# Mutating a minibinder against a CdiI immunity protein

The target is a CdiI immunity protein domain-containing protein from Enterobacterales.

Target sequence: MAPQTPNLGTLVRVFFGQDCDLFGESVEEILESYRDIENVMTVQKTVHEAQMFLGLYPDDTQLEFAFINLAEGEFSPTAWGYSTRTFLEKVIQTLRKDHG

Starting binder sequence: SKILKIVAYAVALVARQLGGEAAEEFRQQMRQSPLMQSLQAAHEAGDDNIDLDELLRELDELLGEVAKTMTPEQREMLAEALAQTRAAVRARQ

Every structure and effect described here is computed, and none comes from a binding measurement.

## Q84->R

What does Q84->R, in the binder's fifth helix, do to the starting design?

Result: Predicted binding is essentially unchanged, so the start remains the parent, the best design so far. Neither glutamine nor arginine makes lasting contact with the target from here, which probably leaves the added charge without a partner.

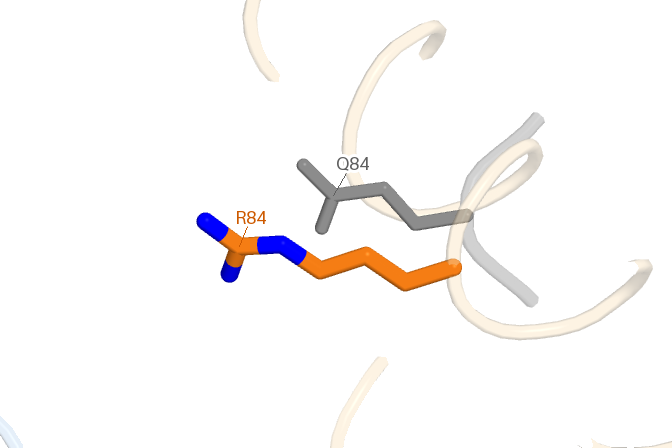
Q84->R, with the old side chain gray and the new one orange; target residues, blue in close-ups, are too distant to appear. These views use one predicted model apiece and draw its polar contacts as dashes; the description keeps to bonds found in a majority of the models.

## A12->W, R31->K and Q40->F

How does the binder respond to A12->W, R31->K and Q40->F, in helices 1, 2 and 3?

Result: Predicted binding is reduced. In the parent, A12 rests against target D19, R31 forms a salt bridge with that aspartate, and Q40 grazes target L22. The mutant cannot be placed reliably on the target. Tryptophan may be too bulky, but the mutations cannot be judged separately.

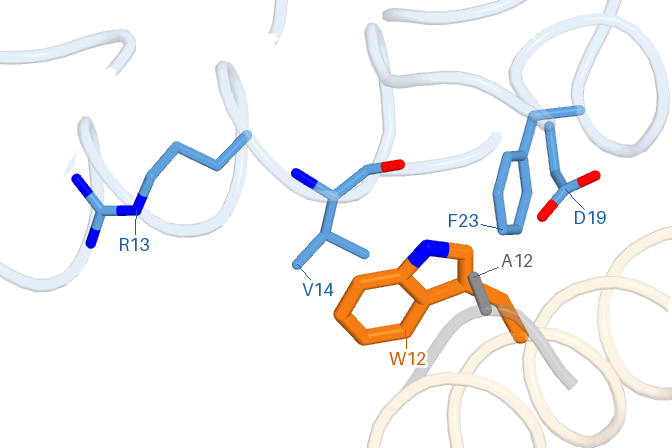
A12->W with target R13, V14, D19 and F23.

## R27->Y

What follows when R27->Y puts an aromatic ring on binder helix 2?

Result: The mutation reduces predicted binding. R27 lies against target Q18, hydrogen-bonds to it and forms a salt bridge with target D19. The mutant's placement is uncertain, but a neutral tyrosine cannot supply that charge pairing, a likely reason for the loss.

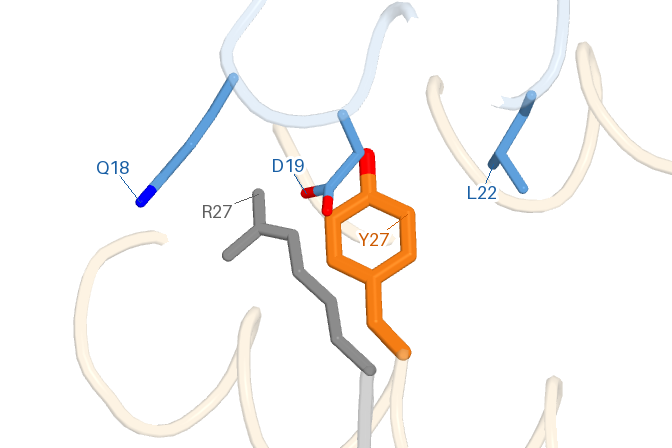
R27->Y with target Q18, D19 and L22.

## A8->W

How does A8->W, a much larger side chain on binder helix 1, fare?

Result: Predicted binding stays about the same, and the parent is kept. Alanine touches target L22 and F23, whereas tryptophan retains only L22. Binder Y9 gains packing against target E38 while binder K5 loses packing against target S33, so the changes may offset each other.

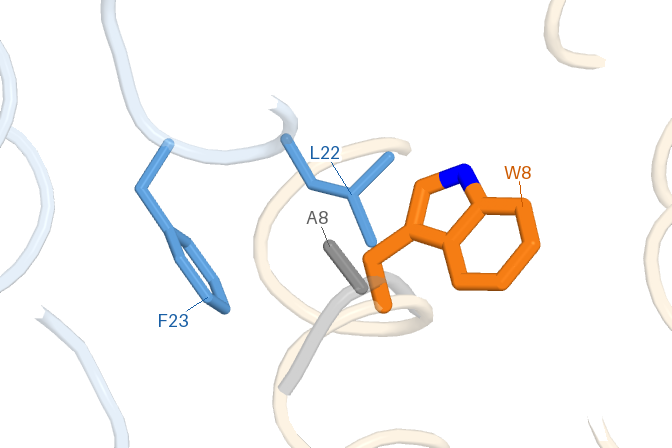
A8->W with target L22 and F23.

## R16->Y

What happens when R16->Y removes a positive charge from helix 1?

Result: Predicted binding is improved, and this mutant becomes the parent. R16 forms salt bridges with target E72 and E74, but also presses against the positively charged target R13. Tyrosine lies against target R13, V14 and E74 and hydrogen-bonds to E72. Relief from repulsion, together with broader packing, plausibly outweighs the lost salt bridges.

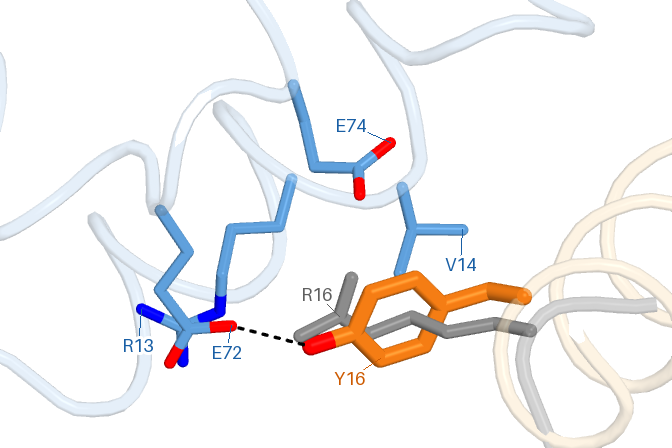
R16->Y with target R13, V14, E72 and E74.

## A12->K

With binder Y16 in place, what does A12->K do one helical turn away?

Result: Predicted binding is greatly reduced. In this parent A12 sits against target F23, and with lysine no dependable complex emerges. Although the acidic target D19 is nearby, the site may lack room for a long side chain.

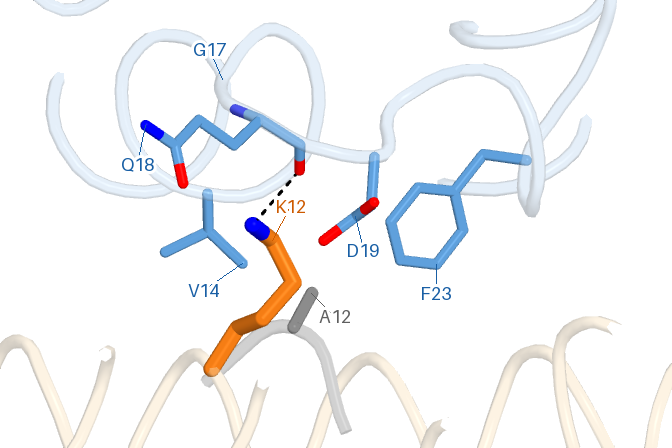
A12->K with target V14, G17, Q18, D19 and F23.

## A12->Y

What about an uncharged ring at the same position, A12->Y?

Result: This also sharply reduces predicted binding. Tyrosine could in principle stack with target F23, which the alanine touches, yet the binding arrangement becomes uncertain. Since lysine and tyrosine differ so much in chemistry, size is the likeliest shared problem.

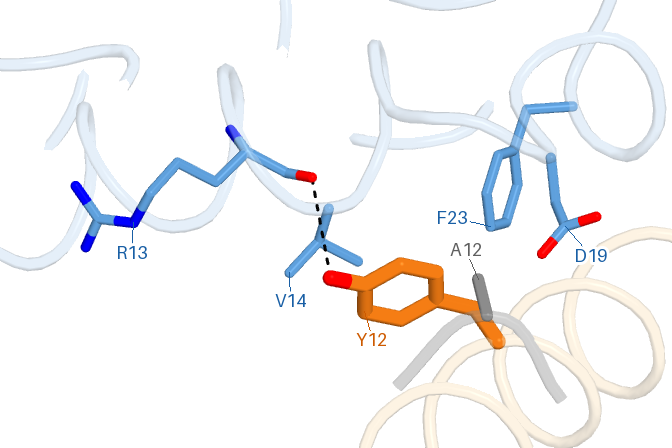
A12->Y with target R13, V14, D19 and F23.

## R27->L

What is the effect of R27->L, a hydrophobic replacement on helix 2?

Result: There is a large reduction in predicted binding. The parent's arginine hydrogen-bonds to target Q18 and pairs with target D19, lying against both. Leucine can make neither polar interaction, and the mutant has no trustworthy placement. Taken with R27->Y, this suggests the site favors a positively charged hydrogen-bond donor.

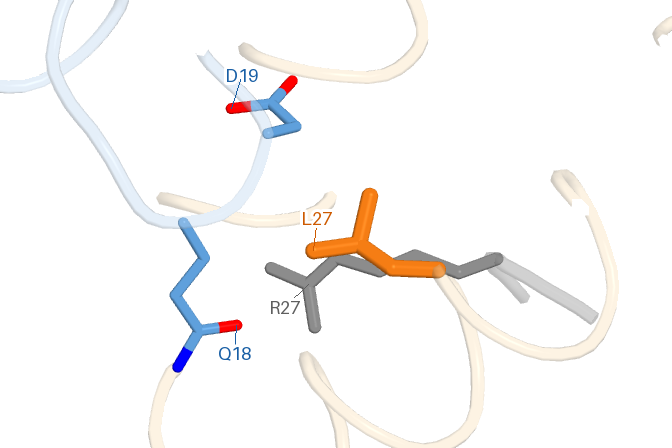
R27->L with target Q18 and D19.

## L4->F

What comes of L4->F, near the beginning of helix 1?

Result: Predicted binding is greatly improved, and F4 is carried forward. Leucine has no persistent target contact, and phenylalanine only brushes target L22. Elsewhere, however, binder R31 gains salt bridges to target D19 and D21 and packing against L22. The ring's own contact seems too slight to explain the gain, so it may act indirectly, helping helix 2 settle against the target.

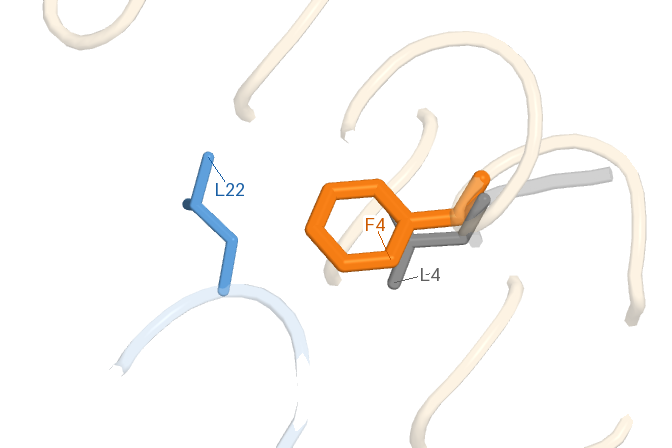
L4->F with target L22.

## A8->M

How does the new parent take A8->M, a flexible hydrophobic side chain?

Result: Predicted binding is strongly reduced. Methionine keeps alanine's contact with target L22 but loses target F23. Binder L13 also parts from target V14, and binder R31 loses its salt bridges to target D19 and D21. The extra length may disturb how this parent seats itself, although tryptophan is tolerated here in the starting design.

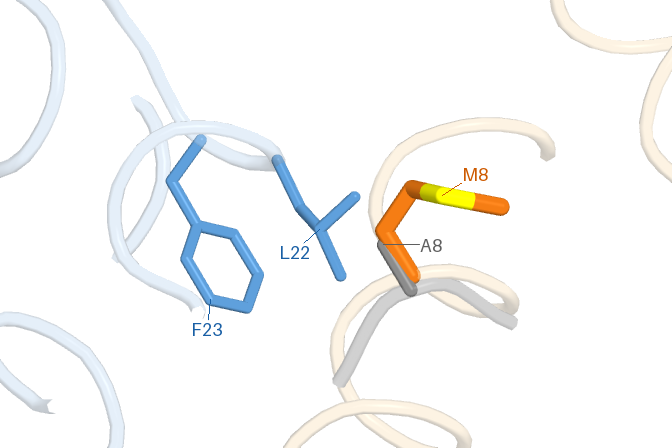
A8->M with target L22 and F23.

## L13->S

What does the small, polar replacement L13->S do on helix 1?

Result: It leaves predicted binding roughly unchanged, and leucine stays. L13 rests on target V14, which serine hardly reaches. That contact appears dispensable, perhaps because binder Y9 and Y16 also cover V14.

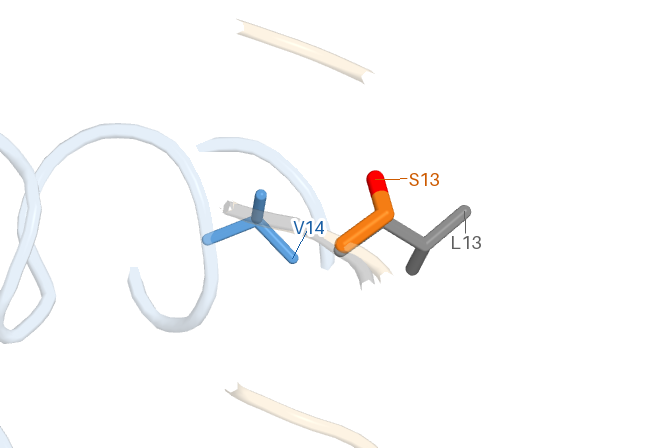
L13->S with target V14.

## K5->W, A15->K and Y16->E

What happens when helix 1 receives K5->W, A15->K and Y16->E together?

Result: Predicted binding is greatly reduced. In the parent, K5 hydrogen-bonds to target S33 and touches target I37, A15 skims target D19, and Y16 hydrogen-bonds to target R13 and E72. The mutant's contacts cannot be assigned with confidence. Glutamate might be repelled by target E72 and E74, but any of the mutations could contribute.

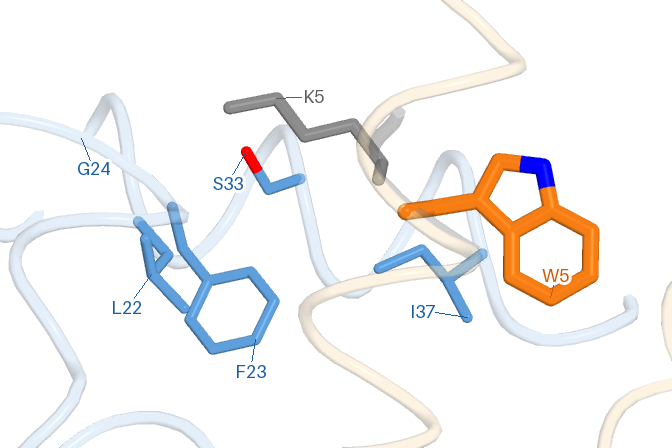
K5->W, with the mutant overlaid on the earlier design's pose, beside target L22, F23, G24, S33 and I37.

## E24->D

How does shortening an acidic side chain on helix 2, E24->D, play out?

Result: Predicted binding is practically unchanged, so the parent keeps E24. Either acid makes only glancing contact with target Q18, as suits a position at the rim. Binder R27 gains a hydrogen bond and packing with Q18, without evident benefit.

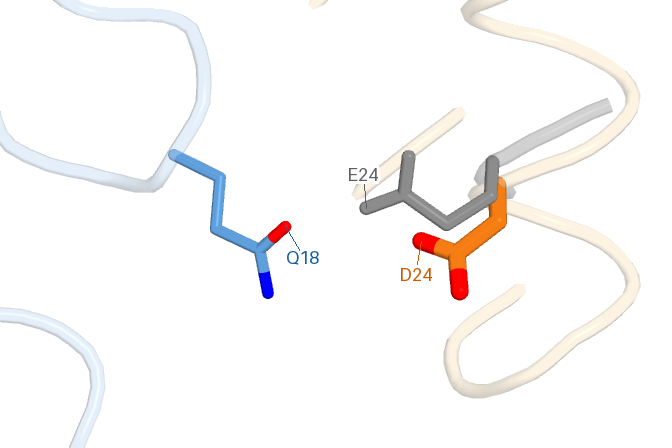
E24->D with target Q18.

## A12->P, R27->E and R31->Y

What is the combined effect of A12->P, R27->E and R31->Y?

Result: Together they severely reduce predicted binding. The parent's A12 touches target D19 and F23, its R27 pairs with D19, and its R31 pairs with target D19 and D21. No reliable arrangement is found for the mutant. Proline can distort a helix, and the other mutations remove or reverse positive charge facing an acidic patch, but their shares cannot be separated.

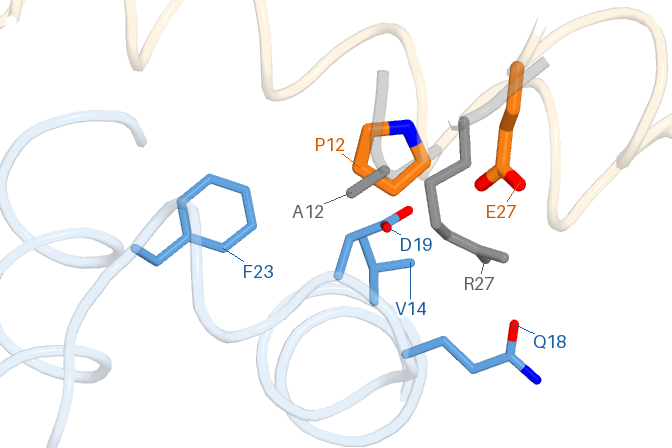
A12->P and R27->E with target V14, Q18, D19 and F23.

## A8->V

Where does the branched side chain of A8->V leave the binder?

Result: Predicted binding is greatly reduced. Valine touches target L22 and F23 just as alanine does, so the explanation may lie elsewhere. Binder K2 leaves target D36, binder K5 loses its hydrogen bond to target S33, and binder L13 leaves target V14, although binder R27 gains contact with target Q18. Branching close to the backbone may shift helix 1.

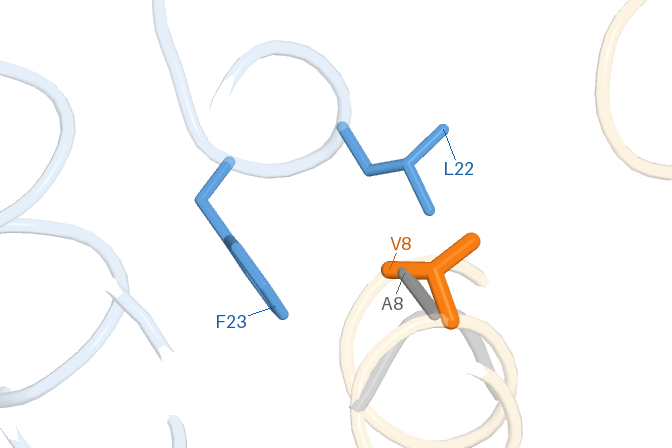
A8->V with target L22 and F23.

## K2->V, L55->V and L63->F

What do K2->V in helix 1 and L55->V and L63->F in helix 4 do together?

Result: They improve predicted binding, and all three pass into the new parent. V2 touches target D36, as lysine does, while binder positions 55 and 63 have no lasting target contact before or after. The contacts do not explain the gain, and no single mutation can be credited.

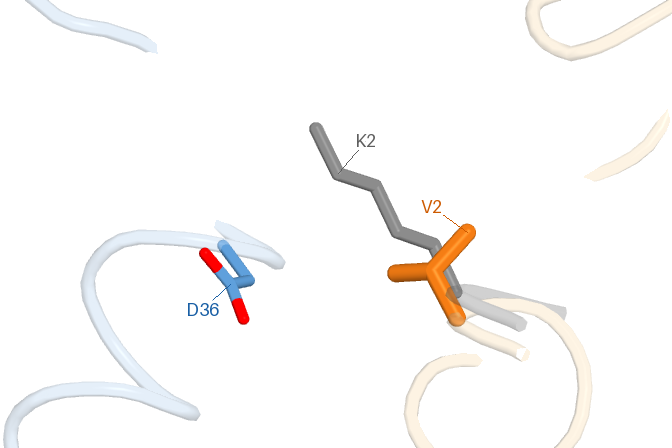
K2->V with target D36.

## R31->Y

How does R31->Y behave as a single mutation on helix 2?

Result: Predicted binding is reduced. Tyrosine stays against target L22, but trades arginine's salt bridges with target D19 and D21 for a hydrogen bond to D19. Binder V11 also loses L22. New contacts from binder Y9 to target E38 and binder R27 to target Q18 apparently cannot make up for the missing charge.

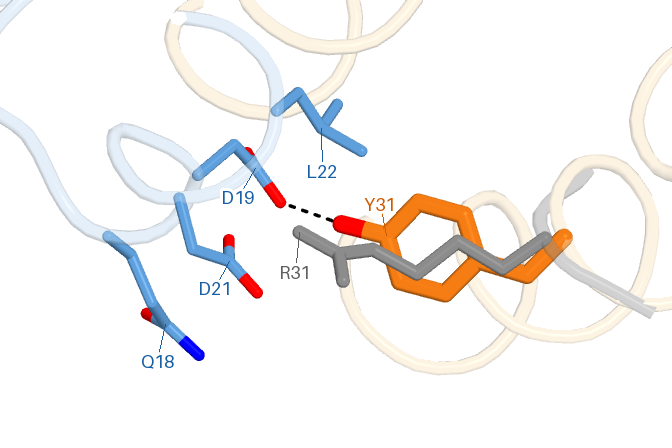
R31->Y with target Q18, D19, D21 and L22.

## K5->L

What changes when K5->L makes this helix 1 position hydrophobic?

Result: Predicted binding is about unchanged, and K5 is retained. Both side chains lie against target S33 and I37. Leucine gives up the hydrogen bond to S33 and a salt bridge to target D36 but reaches target F23, so nonpolar packing seems to compensate.

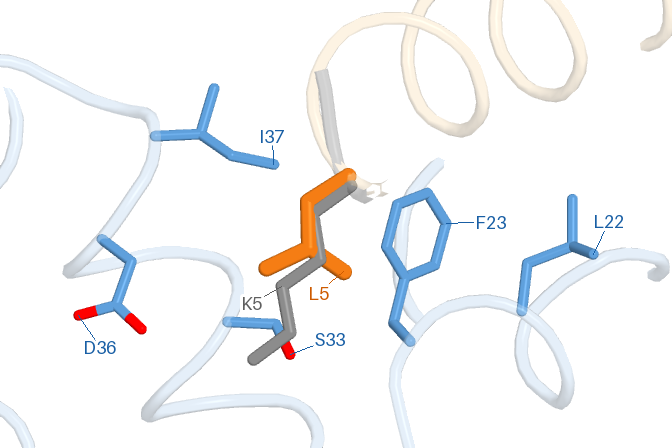
K5->L with target L22, F23, S33, D36 and I37.

## A8->V with V2, V55 and F63

What does A8->V do in the parent carrying V2, V55 and F63?

Result: Again, predicted binding is greatly reduced. Valine still meets target L22 and F23, and binder R27 gains packing against target Q18. This time binder V11 and R31 lose contact with L22, and R31 loses its salt bridge to target D21. In both parents, valine appears to keep its own contacts at its neighbors' expense.

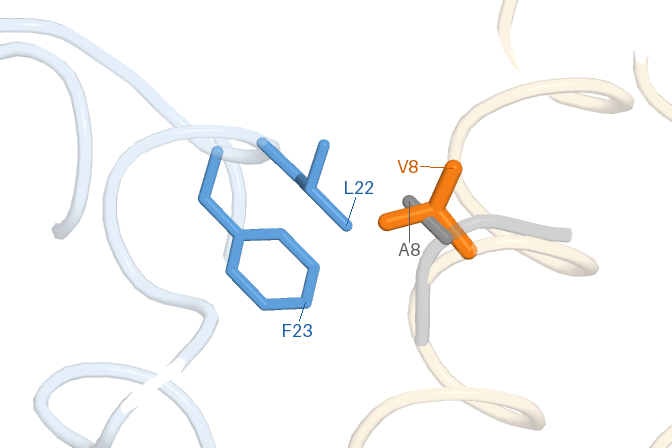
A8->V with target L22 and F23.

## The design with K2->V, L4->F, R16->Y, L55->V and L63->F

The best design overall carries these five mutations. Its predicted binding is greatly improved over the start, and its interface is modelled with confidence.

Final binder sequence: SVIFKIVAYAVALVAYQLGGEAAEEFRQQMRQSPLMQSLQAAHEAGDDNIDLDEVLRELDELFGEVAKTMTPEQREMLAEALAQTRAAVRARQ

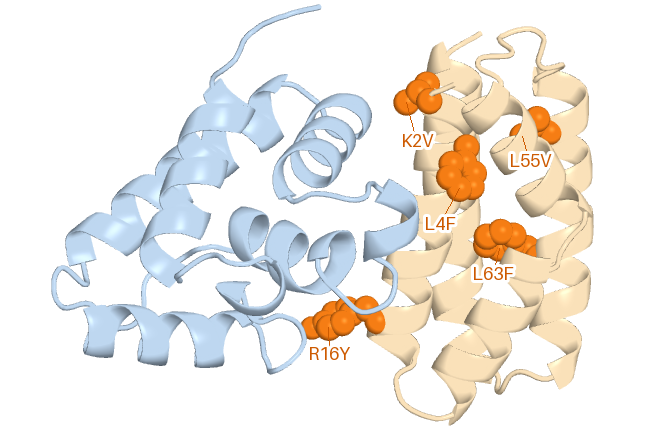
The whole final complex, with the target pale blue, the binder pale orange and the side chains that differ from the start as orange spheres.

## What does this target want from a binder?

The predictions favor a first helix laid along the target's hydrophobic V14, F15, L22, F23 and I37. Binder Y9 touches much of this surface, though it is never varied. Alanine is favored at binder positions 8 and 12, probably because it lets the helix approach closely. Lysine and tyrosine are best avoided at 12, and methionine and valine at 8, where tryptophan is merely neutral in the starting design.

On helix 2, the predictions favor arginine at 27 and 31, facing target Q18, D19 and D21, and every uncharged replacement tried there reduces predicted binding. At binder position 16, where target R13 sits beside E72 and E74, they instead prefer tyrosine, which packs and hydrogen-bonds without bringing like charges together.

Phenylalanine is favored at binder position 4, possibly for its effect on neighboring contacts, while V2, V55 and F63 are supported only as a group. Binder positions 5, 13, 24 and 84 tolerate the single mutations tried. The predictions thus leave some freedom there, while disfavoring added bulk at position 12 and loss of positive charge opposite target D19.